Nanobody recognition of a mixed acidic and nonpolar surface on a HIT domain

The site on this bacterial HIT domain-containing protein posed a problem of mixed chemistry. Isoleucines and a tyrosine, which favor burial, lay among glutamates, which are costly to strip of water without a polar partner. A nanobody had to accommodate both through a series of trials, each compared with the best design so far, the parent. Nothing was measured: all structures and effects on binding were computed.

Target sequence: MTECIFCRIGKKEIEAETVYEDEDNMAILDIYPRAPGHTMVIPKVHRETILDAEEREIKSLFAAVKKATTIISKTLKPEGFTIGINHGKYSGQEIEHLHIHIIPRYLNDKGSPLQSVVDNKSGETVQETAAKIRKQTIINE

Starting nanobody: EVQLVESGGGVVQPGGSLRLSCVASRISFREPVMAWYRQTPGNQRDWLATIFPGDRTFYADSVKGRFTVSRDNAKNTVYLQMNSLRPEDTALYYCRDEITGYWGQGTLVTVSS

The predicted pose of the binder on its target:
């Protein structure tokens, strides 16, 4: 194998509740929804994170996110969305196949803003952190 | 972290039946997505069957109609009922939690005269 469950869904070996699909991507309902309409957008090509995907694949994936969000917005009429990616095990990625969550938000849904998922205060200033990052930046592309 | 323990493997004649069990070490707050795989020496593990919450099941073409996956959530146990066994079904059988990616240790099934 050892193909992951999202690959099997993309190959139609396992049926999922599909909201949107094109040649390269699918949007399927999460079987453990955090809100009505909780959806995952998934590239059919197996990539674990955004770091191993090609740039054109990322562009295609986010276009699919927009289409799926539009469908859910018109159908379920939520008050808003939280859209995000758990990148890596410690951020909560369990299935090692890139997927983007679309979580519809509703009045009184007991949710928090996206940035509340972590509170790990730094011992350095934002300026010090930025200086470190800029030293590693490669200008040429 | 989840430990999975398979049991029920053994030796059986062609045409026979076996029932495998996979017990999870912890009760989950969510009904898990569980799968069965098998492996022969020198080959990759082959997917056989998956059971979703609400007991929706899916099977590989090679076992469809002969194998049935089921679950007893009260016992944290998933079963694979294997009927009409053939010599080519001889393999090490694994369960897997498809969300967490954890594998059991495997249980050996041998189909021979």

Residues are numbered sequentially along each chain, without an antibody numbering scheme. At the start, the binder's CDR1 met target Y32, its CDR2 and nearby framework covered the region around target I14, and its CDR3 reached target Y32 and E94.

The first trial, F29->E, replaced a CDR1 phenylalanine that had no persistent contact with the target. With it applied, predicted binding was enhanced, and the variant became the parent. The glutamate made no lasting contact either, so contacts did not explain the gain, although a polar group may have suited this position away from the interface.

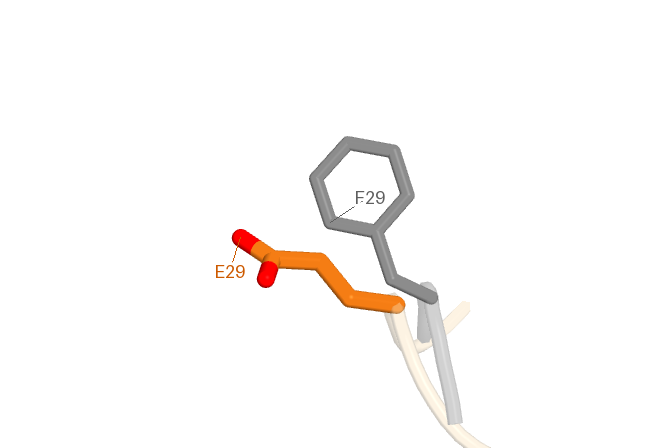
F29->E, with no target residue near enough to draw; close-ups show the old side chain in gray, the new in orange and target residues in blue. Here and below, any dashes link polar atoms that lie close in one sampled model; the text goes by what most predictions agree on, which may be fewer bonds.

I99->V shortened a CDR3 side chain that lay against target Y32 and E94. It rendered the binder far less potent in the prediction. Valine kept the contact with E94 but lost Y32, suggesting that isoleucine's extra carbon helped fill the space between these target loops.

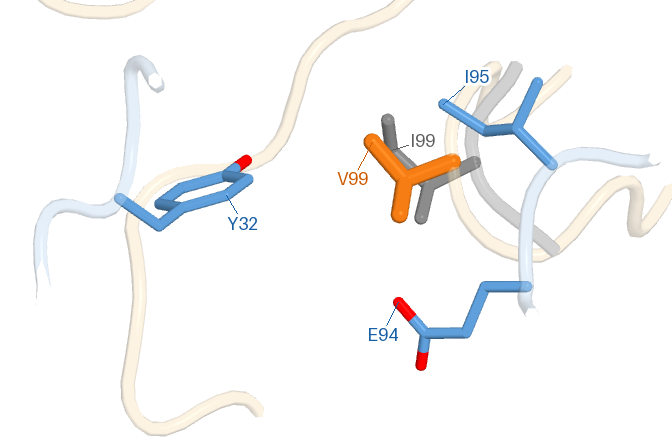
I99->V with target Y32, E94 and I95.

R30->F altered a CDR1 arginine that, in the parent, rested on target Y32 and formed a salt bridge with target E94. Predicted affinity fell sharply, and the complex could not be modeled reliably. A ring might pair with tyrosine, but it offered no charge for the glutamate.

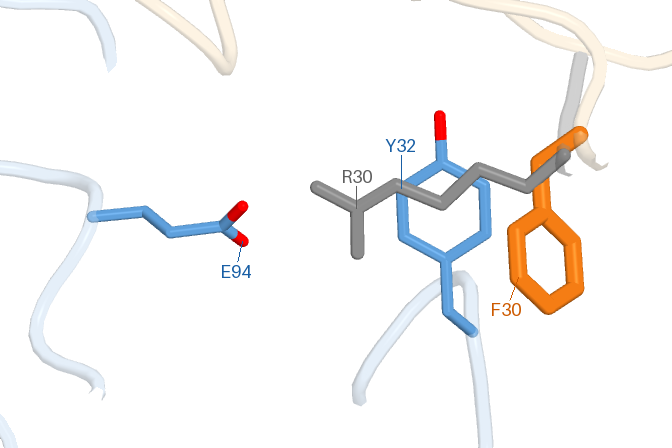
R30->F laid onto the parent's pose, with target Y32 and E94.

Next came E31->V, at a CDR1 residue whose backbone formed a hydrogen bond to target Y32. The computed verdict was worse. The bond survived, leaving the loss unexplained by contacts; possibly the nonpolar, branched side chain suited the loop less well.

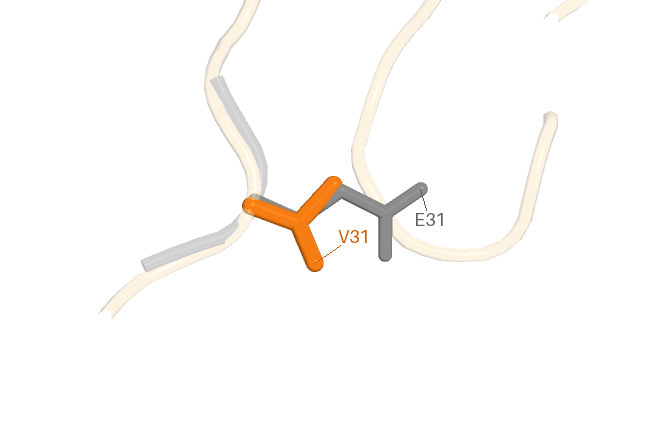
E31->V, with no target residue near enough to draw.

R30->W put a larger ring in place of the arginine that engaged target Y32 and E94. When it was modeled, the complex was greatly destabilized and its arrangement became uncertain. More aromatic surface apparently could not replace the ion pair.

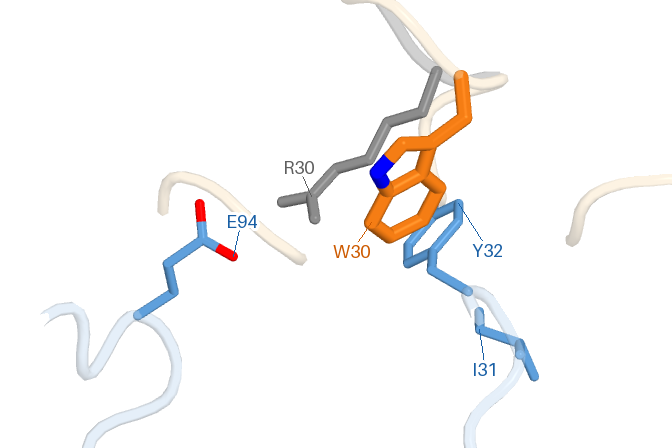
R30->W laid onto the parent's pose, with target I31, Y32 and E94.

V33->W enlarged a CDR1 residue that only grazed target I5, I31 and Y32. The variant was predicted to be strongly affinity-lowering, and no dependable binding geometry emerged. The light contacts of valine probably did not signify a cavity large enough for an indole.

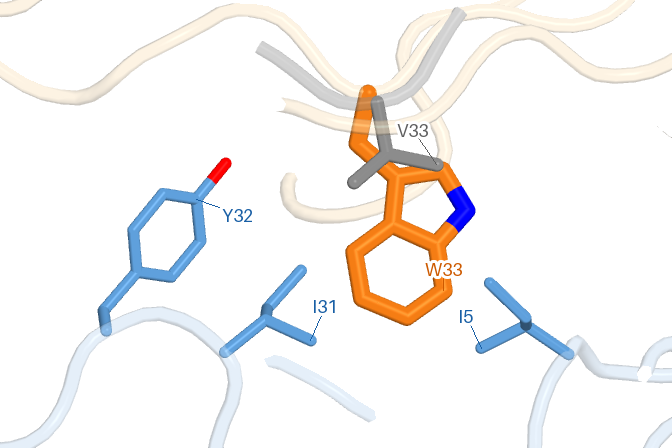
V33->W laid onto the parent's pose, with target I5, I31 and Y32.

R30->H tried a small polar ring at the arginine spanning target Y32 and E94. With it applied, binding was expected to be much reduced. Histidine still lay against Y32, but the salt bridge was gone. Being shorter and mostly neutral, it shared with the other rings an inability to match arginine's extended charge, the likely reason that all fared poorly.

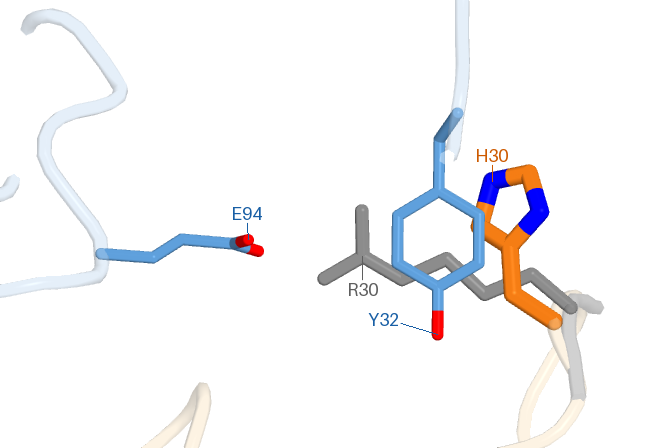
R30->H with target Y32 and E94.

E98->D removed a methylene from a CDR3 glutamate in slight contact with target I5 and I95. It rendered the binder more potent by prediction and was carried forward. Aspartate merely brushed I5, and the larger changes lay elsewhere. Binder R96 gained a hydrogen bond to the backbone of target E3, while binder Y37 and W103 left target T2 and binder I99 left target Y32. The shorter acid may have let CDR3 settle differently, with the new bond outweighing those losses. Evidently the contact between binder I99 and target Y32 was not indispensable in itself.

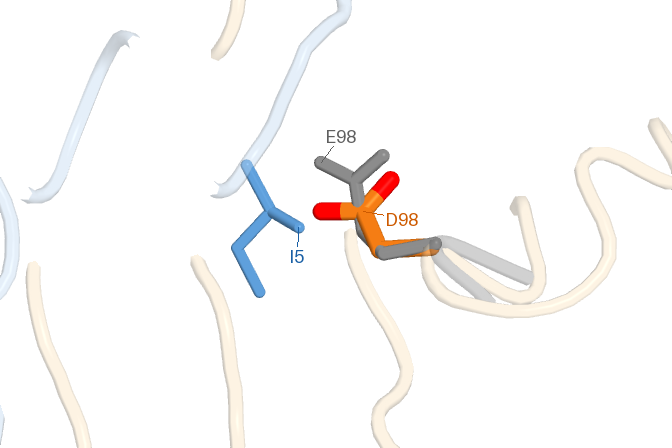
E98->D with target I5.

E31->F placed a ring on the residue whose backbone bonded to target Y32. Computed affinity dropped steeply, and the binder could not be placed with confidence. Together with the valine result, this suggested that a nonpolar side chain was unwelcome here, even though the hydrogen bond came from the main chain.

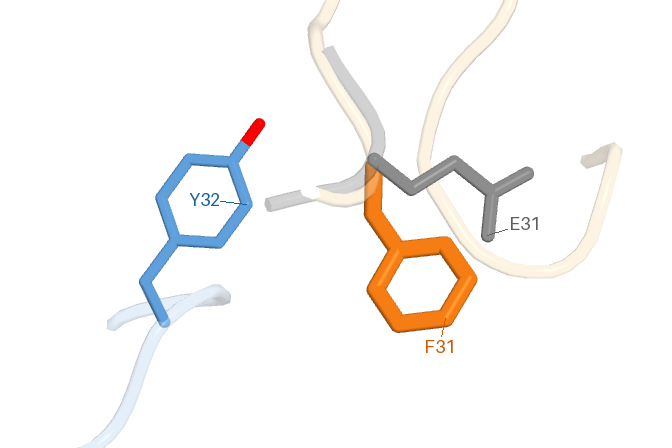
E31->F laid onto the parent's pose, with target Y32.

R30->F was then tested in the new parent, where the arginine still met target Y32 and E94. The prediction was far worse, again without a trustworthy complex. The change in CDR3 had apparently not relieved the need for the salt bridge.

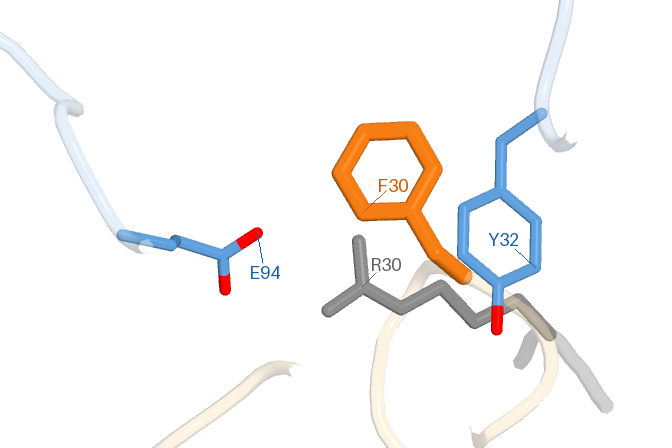
R30->F laid onto the updated parent's pose, with target Y32 and E94.

P32->Y replaced a CDR1 proline at the margin of target Y32. In the model, the complex was severely destabilized, with no well-defined orientation. Proline restricts the backbone and may have held the binder's neighboring R30 and E31 in place, though tyrosine's bulk could equally have been responsible.

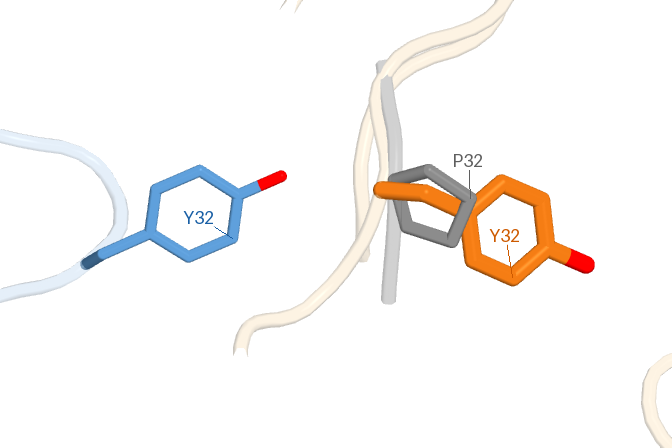
P32->Y laid onto the parent's pose, with target Y32.

D98->R reversed the charge of the CDR3 aspartate that lightly touched target I5. This variant was predicted to lower affinity greatly, and its placement was unreliable. Although the site was acidic, a long cation here may have crowded the target's N-terminal segment or repelled the binder's own R96.

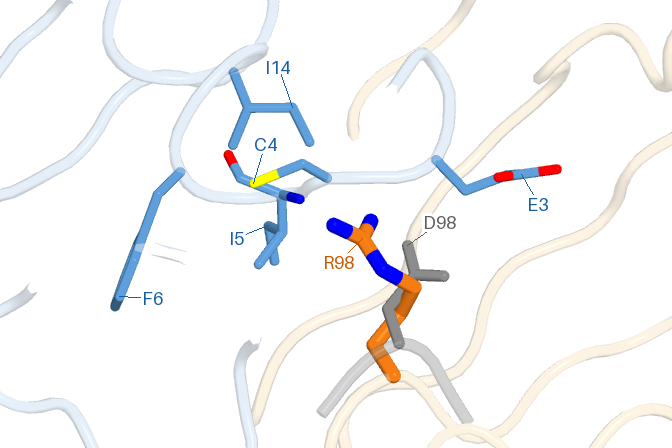
D98->R laid onto the parent's pose, with target E3, C4, I5, F6 and I14.

P53->T changed a CDR2 proline seated against target I31 and Y32. With it applied, modeled binding was greatly reduced, and no credible pose remained. Threonine probably sacrificed both a compact nonpolar surface and a constraint on the loop.

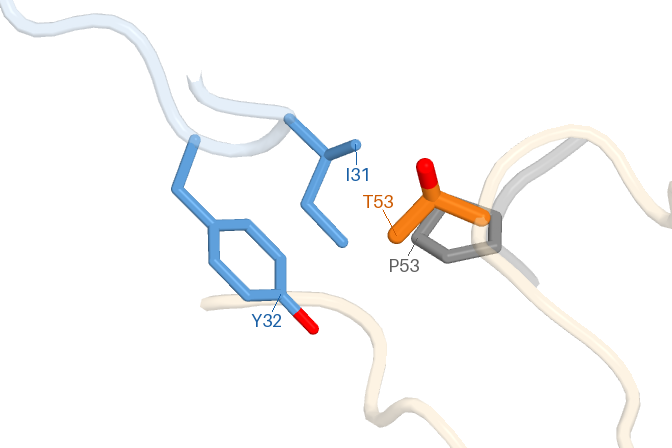
P53->T laid onto the parent's pose, with target I31 and Y32.

F52->L exchanged a CDR2 ring lying against target I5, I14 and I31 for a smaller aliphatic group. It made the binder more potent in the prediction, and the variant became the parent. Leucine only skimmed target I5, I14 and E15, while framework Y37 of the binder gained contact with target E3. Lighter local contact did not itself explain the gain, but less bulk may have allowed the binder to seat better as a whole.

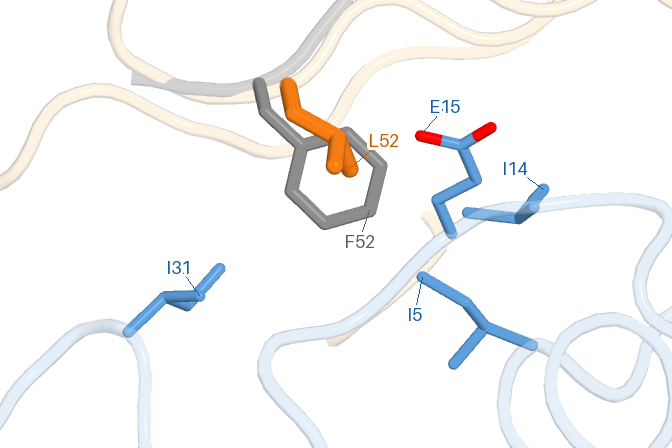
F52->L with target I5, I14, E15 and I31.

T100->K introduced a cation at a CDR3 threonine on the fringe of target E94. Predicted affinity stayed about where it was, and the parent was retained. Lysine did form a salt bridge with E94. That glutamate was already paired with binder R30 in the parent, however, and a further ion pair may only have repaid the cost of desolvating and ordering the lysine.

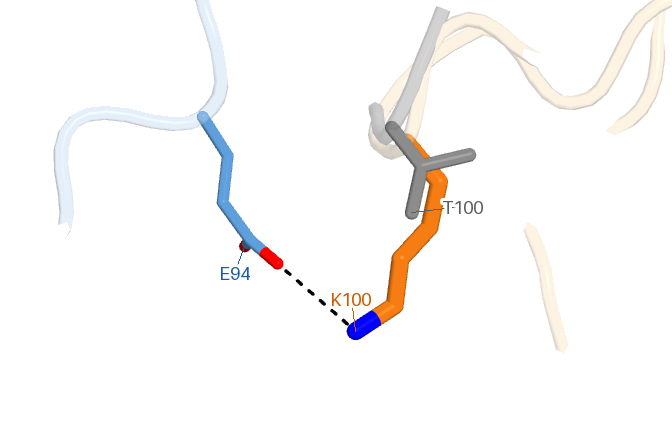
T100->K with target E94.

T50->F enlarged a CDR2 threonine that rested against target I14. The computed result was far worse, and the interface could not be resolved with confidence. Binder W47 and F58 already flanked that isoleucine, probably leaving too little room for another ring.

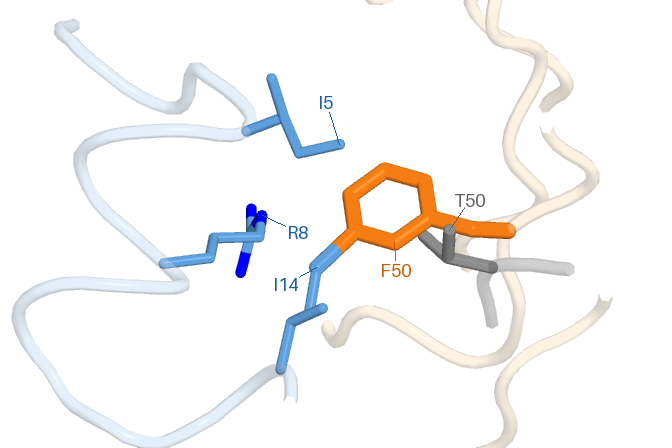
T50->F with target I5, R8 and I14.

D98->K put lysine in place of the aspartate, which now lay at the edge of target E3, I5 and I95. When it was modeled, the complex was strongly destabilized and its geometry was doubtful. Aspartate had surpassed glutamate while both long bases fared badly, consistent with a preference for a short acid, although length and charge were not fully separated.

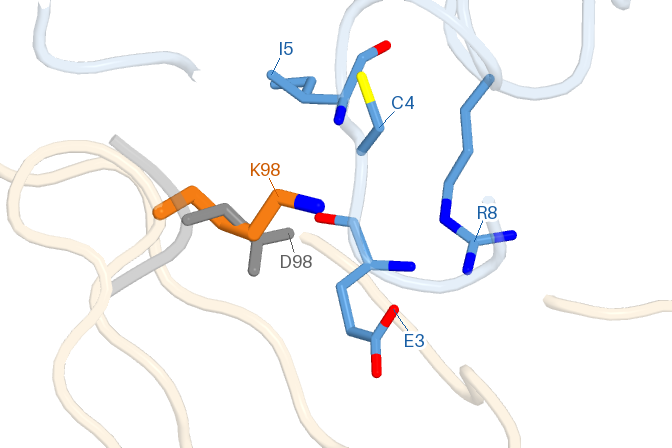
D98->K laid onto the parent's pose, with target E3, C4, I5 and R8.

The best design overall carried F29->E + E98->D + F52->L. It was predicted to bind far better than the starting nanobody, and its interface was modeled with confidence.

Final nanobody: EVQLVESGGGVVQPGGSLRLSCVASRISEREPVMAWYRQTPGNQRDWLATILPGDRTFYADSVKGRFTVSRDNAKNTVYLQMNSLRPEDTALYYCRDDITGYWGQGTLVTVSS

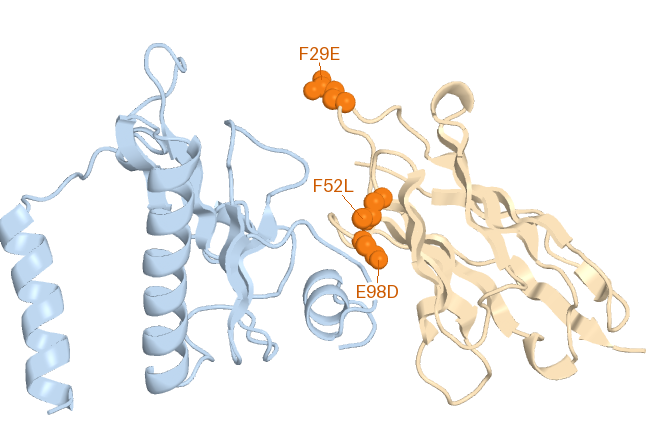
The final complex, with the target in pale blue, the binder in pale orange and side chains that differ from the start as orange spheres.

Taken together, the predictions favored a binder that addressed target Y32 and E94 jointly. This called for a long cation, arginine, at binder position 30, a backbone hydrogen bond from position 31, where glutamate outperformed nonpolar residues, and prolines at 32 and 53. Isoleucine was preferred to valine at binder position 99, which ended against target E94 and I95. Around target I14, the favored arrangement was a small threonine at binder position 50 and leucine at 52, flanked by W47 and F58. The binder also met target E15 and E17 through salt bridges from R56, and target E3 through Y37, R96 and W103, though none of these binder residues, nor W47 or F58, was varied.

Acids were favored at binder positions 29 and 98, despite little or no direct contact. The predictions argued against aromatic rings at binder positions 30 through 33 and 50, and against long bases at 98, while an extra lysine beside target E94 brought no clear benefit. On this surface they favored well-placed charges and modestly sized nonpolar groups over added bulk.